Student: The target is a PepSY domain-containing protein from Bacillaceae, possibly just one domain of it: MISFSKAKENALKTITDPEEIEQIEKTFHNAKKQSGIVDVTDPQYKVDLENESYYLWFNEDGTAVIMNTKDTHTIFKIDSADELEEMIQN

The starting minibinder has 94 residues: SPPIYYDGRIERDGDDLTLSATAERDGRTYTLYGRLLEADEEDDTFLFLFRVEDPDGDIRNRVARVRIDAEDLDDNRYRIRLYDVDGNELDLLQ

Predicted structure:
Amino acid sequence: MISFSKAKENALKTITDPEEIEQIEKTFHNAKKQSGIVDVTDPQYKVDLENESYYLWFNEDGTAVIMNTKDTHTIFKIDSADELEEMIQN
Amino acid sequence: SPPIYYDGRIERDGDDLTLSATAERDGRTYTLYGRLLEADEEDDTFLFLFRVEDPDGDIRNRVARVRIDAEDLDDNRYRIRLYDVDGNELDLLQ
């Protein structure tokens, strides 16, 4: 089960389909490491997976930025995030 | 490069920590707000979401993990310097 929420709010969307869960997990694990200062666009989301949580932002160019809330030393970029954004926003 | 001073306030509101500061470069004033996303107790670094407004009113939202050096100025105000995890000065104005 994967839950999406805005920071410090109740869950906005919950995903239970195993194929969608696998797609999200693969997308997050394939994200590319970024260094230094990273530009982001509001709003900030929190993504709760079974064992991990992520901060998530969507950018207007179709990318997204994520970081693991328990390991935020590294910021990652998702190069193609339109499908992920569509999953969250109905 | 000349040092960058972010002069302002650090405030706590429950579990939230915020930074509200200004910085000067070439006679221009930038406004900075920072909200703490996460603190790493082992290496004393802080993950912040910053909102930076330039003198023309353009706003950029930025995320960075920082080390903070804050020197007391007067009541509830600090001179703040920000560094990346490698100790290089962090330039949020560019």
């Amino acid at each position: 089960m994967i839950s999406f929420s805005k920071a410090k709010e109740n869950a906005l969307k919950t995903i239970t389909d195993p194929e969608e869960i696998e797609q999200i997990e693969k997308t997050f694990h394939n994200a590319k490491k970024q260094s230094g200062i990273v530009d982001v666009t509001d709003p900030q989301y929190k993504v709760d997976l079974e064992n991990e949580s992520y901060y998530l932002w969507f950018n207007e160019d179709g990318t997204a930025v994520i970081m693991n809330t328990k390991d935020t030393h590294t910021i990652f970029k998702i190069d193609s995030a339109d499908e992920l954004e569509e999953m969250i926003q109905n | 490069s000349p040092p960058i001073y972010y002069d302002g306030r650090i405030e706590r509101d429950g579990d939230d920590l915020t930074l509200s500061a200004t910085a000067e470069r070439d006679g221009r004033t930038y406004t900075l707000y920072g909200r703490l996303l996460e603190a790493d107790e082992e290496d004393d670094t802080f993950l912040f979401l910053f909102r930076v407004e330039d003198p023309d009113g353009d706003i950029r939202n930025r995320v960075a993990r920082v080390r903070i050096d804050a020197e007391d100025l007067d009541d509830n105000r600090y001179r703040i310097r920000l560094y990346d995890v490698d100790g290089n000065e962090l330039d949020l104005l560019q």

Where do they meet?

Tutor: The binder's fifth strand pairs its backbone with target loop residues V38 and V40. Nearby, binder side chains cover the target's I37 and form salt bridges with its D39. Others reach W57 and M67 on the target's strands, and T72 and H73 in another target loop. All structures and outcomes here are a model's predictions, not laboratory measurements.

Student: The first swap is D40A. Binder D40, on the third strand, hydrogen-bonds to target H73 and rests against it. What happens?

Tutor: Predicted binding is essentially unchanged, so the starting design remains the incumbent, our best so far. Alanine has no lasting contact with the target, and binder R65 stops packing against target T72. Those contacts appear dispensable.

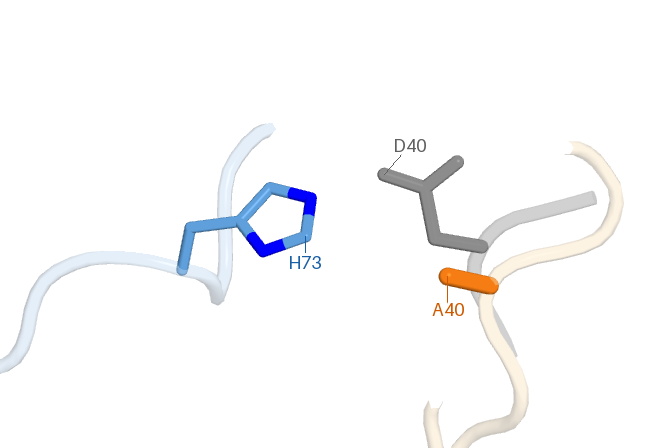
D40A beside target H73, with the old side chain in gray, the new one in orange and the target in blue. The close-ups each come from a single predicted structure, whose polar contacts are dashed; the text goes by what most predictions agree on, which may be fewer bonds.

Student: Binder V63, on the fifth strand, pairs its backbone with target V38 and lies against target V40 and W57. What about V63L?

Tutor: This design is predicted to bind better and becomes the incumbent. Leucine keeps those interactions and also reaches target I75. Its extra carbon probably fills hydrophobic space that valine leaves open.

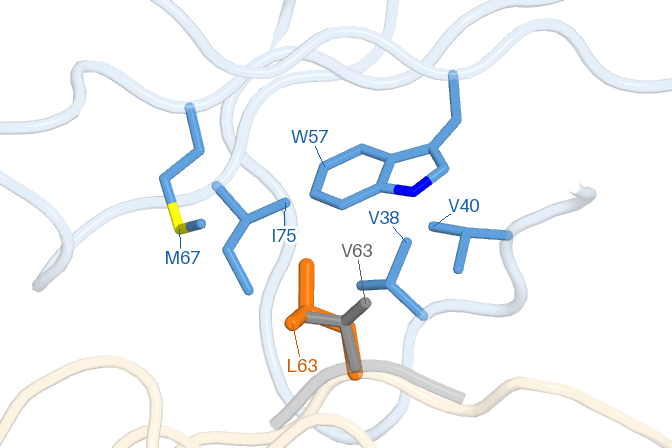
V63L among target V38, V40, W57, M67 and I75.

Student: On the same strand, binder R60 forms a salt bridge with target D39. How does R60Y fare?

Tutor: Predicted affinity is lower, and arginine stays. Tyrosine finds no stable partner on the target. The likely cost is the loss of a positive charge beside that aspartate.

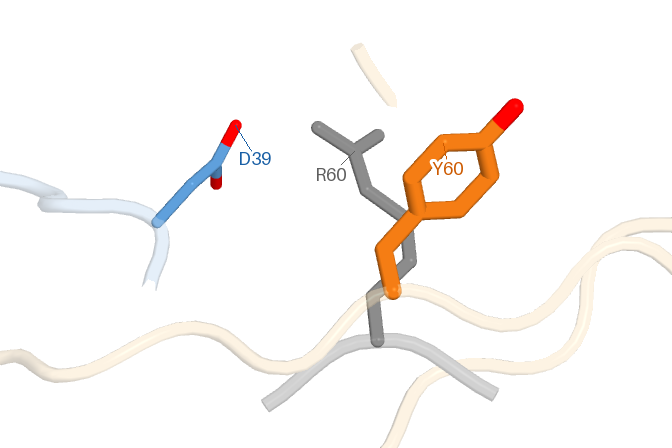
R60Y near target D39.

Student: In the incumbent, binder D40 only grazes target H73. What does D40N do?

Tutor: It comes out behind in the prediction and is dropped. Asparagine does hydrogen-bond to target H73, so the contacts don't explain the decline. Lost charge alone is a poor explanation too, since alanine is tolerated in the starting design.

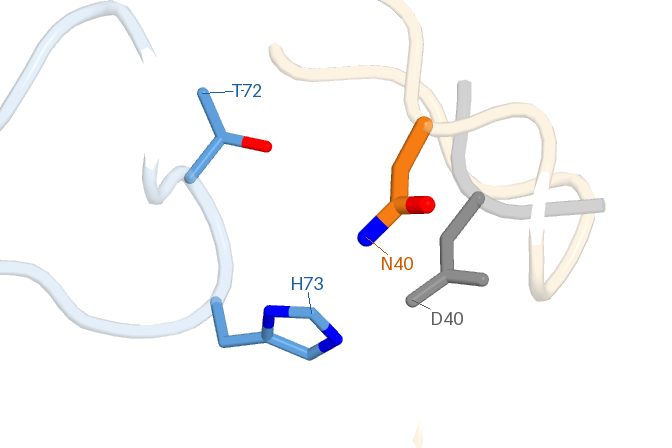
D40N with target T72 and H73.

Student: Binder E38, on the third strand, sits against target T72 and hydrogen-bonds to it. What about E38P?

Tutor: It is predicted to bind worse, so the incumbent holds. The model cannot place this binder reliably, leaving no contacts to interpret. Proline lacks a backbone amide hydrogen and restricts backbone angles, so it may distort the strand.

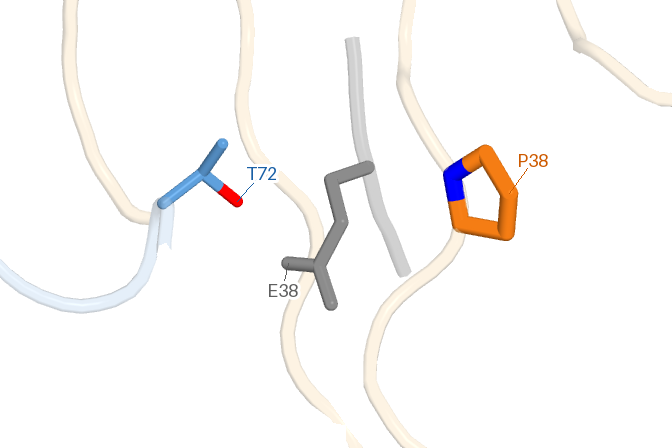
E38P laid onto the earlier design's pose, beside target T72.

Student: Also on the third strand, binder R35 just brushes target Q44. What follows from R35Q?

Tutor: Predicted binding is about the same, and the swap is not kept. Glutamine makes no persistent target contact, which suggests that the arginine's light touch contributes little.

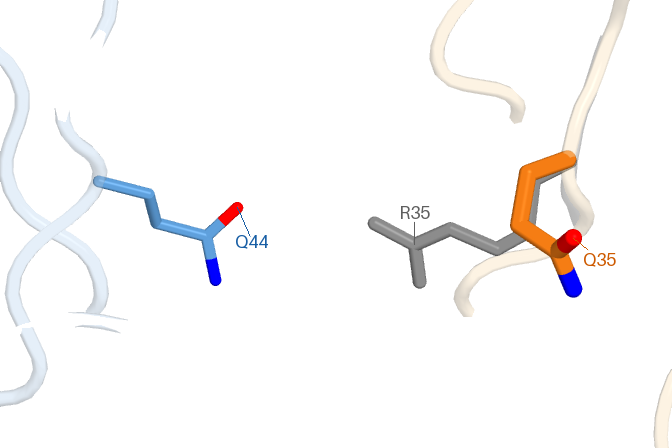
R35Q near target Q44.

Student: Binder L92 lies in a loop and leans on target I37. How does L92A compare?

Tutor: The design is predicted to bind more weakly, so leucine remains. Alanine hardly reaches target I37. Covering that hydrophobic side chain seems to matter, and a methyl group is probably too small for it.

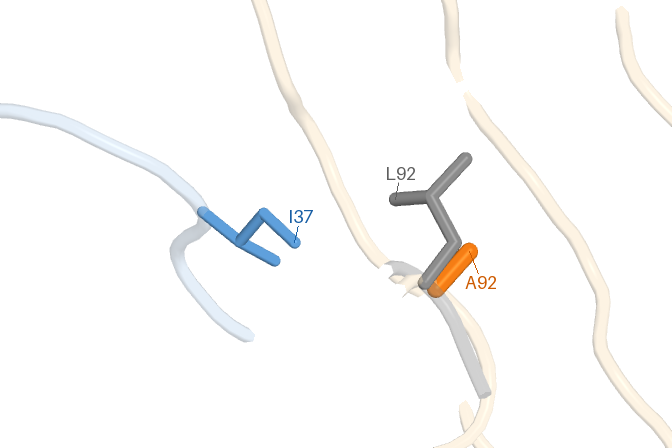
L92A beside target I37.

Student: Back at binder R35, with its faint contact to target Q44, what does R35H give?

Tutor: It is about level with the incumbent in the prediction and is set aside. Like glutamine, histidine doesn't engage the target consistently, so this position appears tolerant.

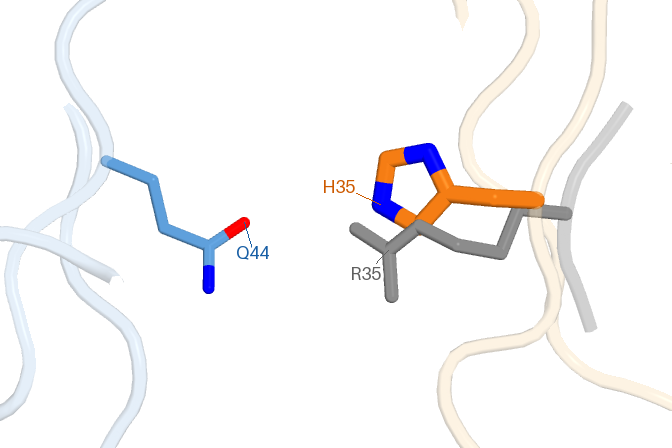
R35H near target Q44.

Student: Binder R65, on the fifth strand, hydrogen-bonds to the backbone and side chain of target T72 and lies against target H73. R65E reverses its charge. What is the result?

Tutor: Predicted affinity is much the same, and the incumbent keeps arginine. Glutamate loses the hydrogen bonds but still touches target H73. Elsewhere, binder L37 and E38 gain contact with target Y55, and that E38 also meets target T69. These gains may offset the loss.

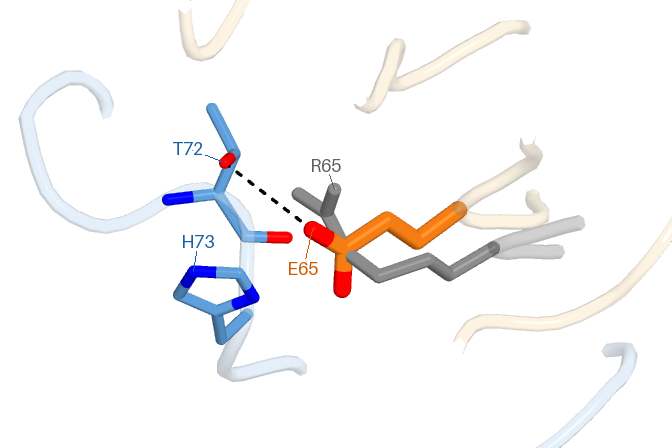
R65E with target T72 and H73.

Student: Binder L63 pairs with the backbone of target V38 and nestles among target V40, W57 and I75. What about L63F?

Tutor: Predicted binding is sharply reduced, so leucine stays. No dependable bound arrangement emerges. Since leucine outperforms valine here, I infer a size or shape limit, with room for a larger aliphatic group but not for a rigid aromatic ring.

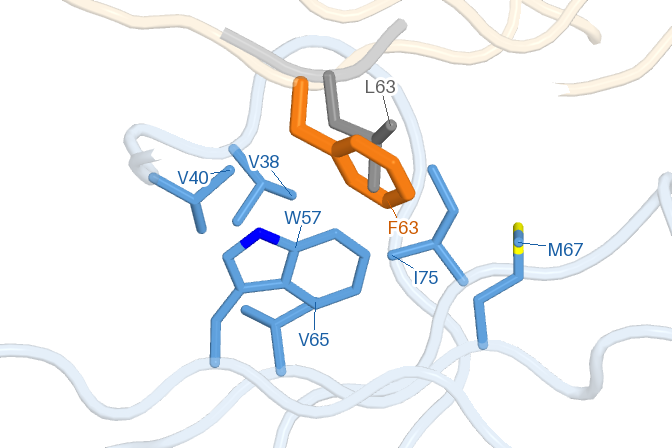
L63F among target V38, V40, W57, V65, M67 and I75.

Student: E38D shortens the binder glutamate that touches and hydrogen-bonds to target T72. How does it do?

Tutor: It is predicted to bind more tightly, giving a new incumbent with both V63L and E38D. Aspartate makes the same kinds of contact with target T72, so the contacts alone don't explain the gain. Perhaps a shorter side chain gives up less freedom on binding, while leaving the backbone undisturbed in a way proline cannot.

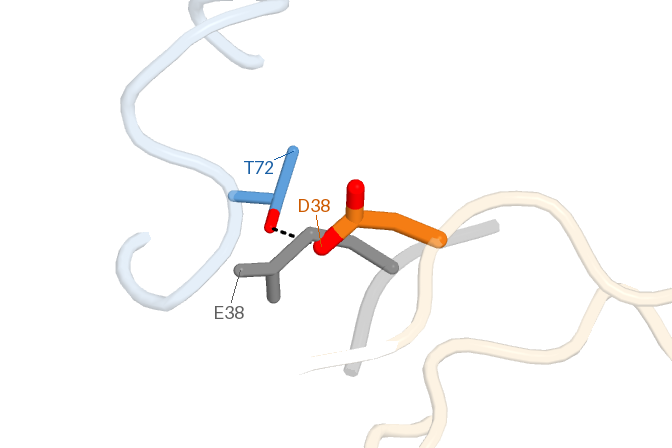
E38D beside target T72.

Student: Binder N61, on the fifth strand, pairs backbone to backbone with target V40 and rests against it. What does N61H change?

Tutor: Predicted binding is effectively unchanged, and the swap is not carried forward. Histidine preserves those interactions, while binder L37 picks up contact with target W57. The hydrogen bond belongs to the backbone, which probably explains why a different side chain is tolerated.

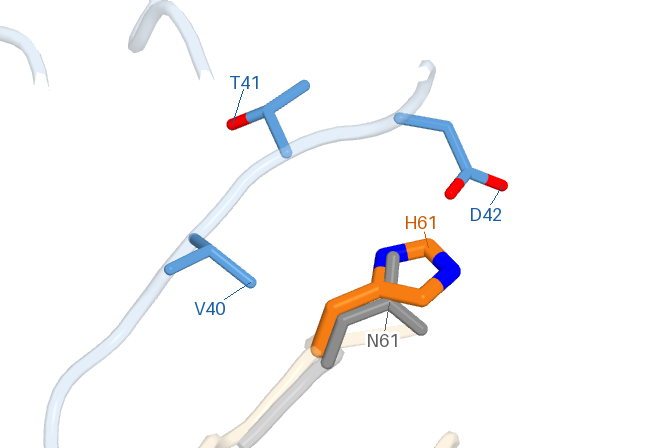
N61H with target V40, T41 and D42.

Student: Binder L63 now lies against target V38, W57 and I75, keeping its backbone bond to that valine. What does L63F do with E38D present?

Tutor: It comes out far behind in the prediction again, and the incumbent stands. The model still cannot settle on a placement. The ring's apparent misfit seems to hold with either acidic residue at binder position 38.

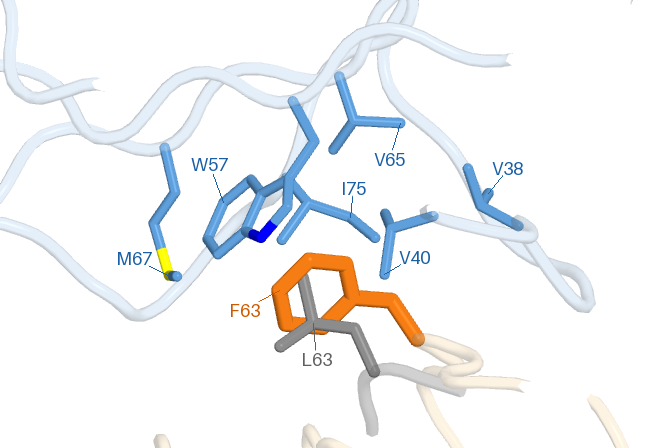
L63F with target V38, V40, W57, V65, M67 and I75 around it.

Student: Binder R65 currently hydrogen-bonds to target T72 and touches target H73. What about R65Y?

Tutor: Predicted affinity is lower, so arginine is retained. Tyrosine hydrogen-bonds to the target backbone at H73 and T74, and lies against those residues and target I75. Losing the bond to target T72 is not a sufficient explanation, since R65E loses it without a net penalty. The ring may be awkward to accommodate, but the contacts leave the cause unclear.

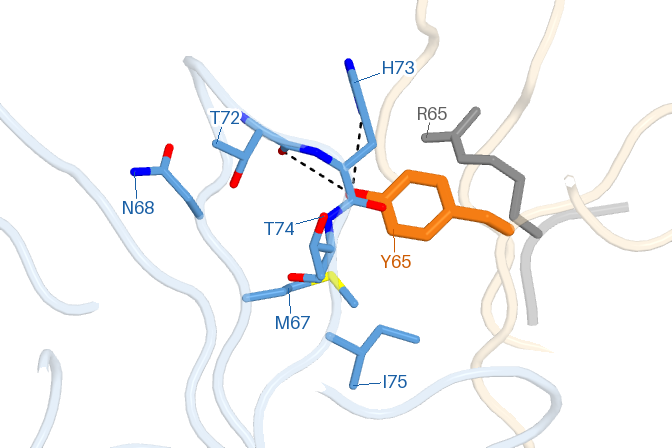
R65Y near target M67, N68, T72, H73, T74 and I75.

Student: Binder L47, on the fourth strand, sits against target M67 and T72. How does L47M fare?

Tutor: Predicted binding is greatly improved, and L47M joins V63L and E38D in the incumbent. Methionine keeps those neighbors and extends to target I75, although binder A64 loses contact with target I37. A flexible, unbranched chain probably follows this hydrophobic surface more closely than leucine can.

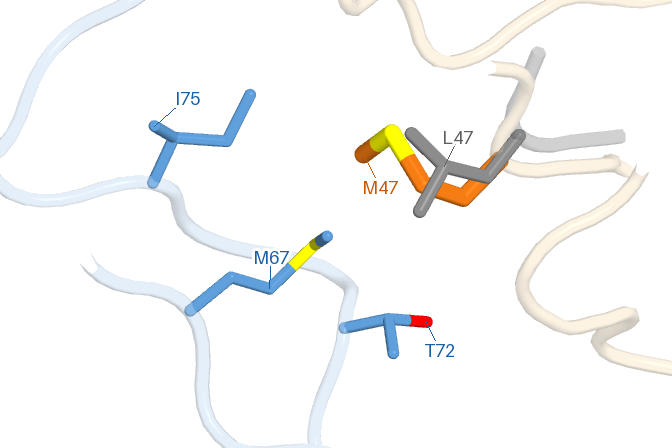
L47M with target M67, T72 and I75.

Student: Binder I80, on the sixth strand, has no sustained contact with the target. What does I80F do?

Tutor: The design is predicted to bind about as well as the incumbent, which stays. Phenylalanine doesn't engage the target either, so the position is probably too remote for this swap to matter.

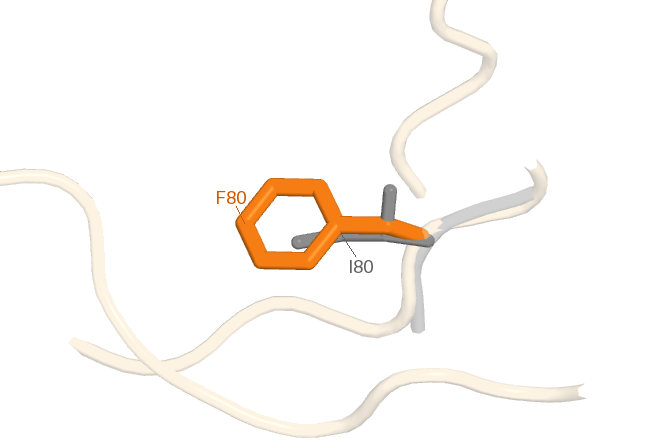
I80F, with no target residue close enough to be drawn.

Student: Which design is best overall?

Tutor: The one carrying E38D, L47M and V63L. It is predicted to bind far better than the start, and its interface is modelled with confidence. Its sequence is: SPPIYYDGRIERDGDDLTLSATAERDGRTYTLYGRLLDADEEDDTFMFLFRVEDPDGDIRNRLARVRIDAEDLDDNRYRIRLYDVDGNELDLLQ

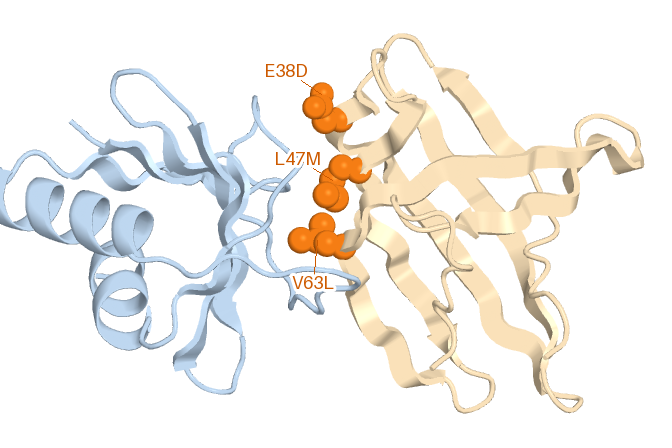
The whole final complex, with the target in pale blue, the binder in pale orange and the side chains that differ from the start as orange spheres.

Student: So what does this target want from a binder?

Tutor: The predictions favor well-fitted, nonaromatic hydrophobic side chains over the target's W57, M67 and I75. That means leucine at binder position 63 and methionine at 47, each of which reaches target I75. They sit alongside the backbone pairing of binder positions 61 and 63 with target V40 and V38.

Around that core, the predictions favor arginine at binder position 60 opposite target D39, leucine at 92 covering target I37, and a short acidic side chain at 38 against target T72. Binder positions 35, 61 and 80 tolerate the swaps tried. Binder positions 40 and 65 are less straightforward, and show that new contacts need not raise predicted affinity.

On the binder, the predictions argue most strongly against phenylalanine at 63, and also against proline at 38, asparagine at 40, tyrosine at 60 or 65, and trimming 92 to alanine.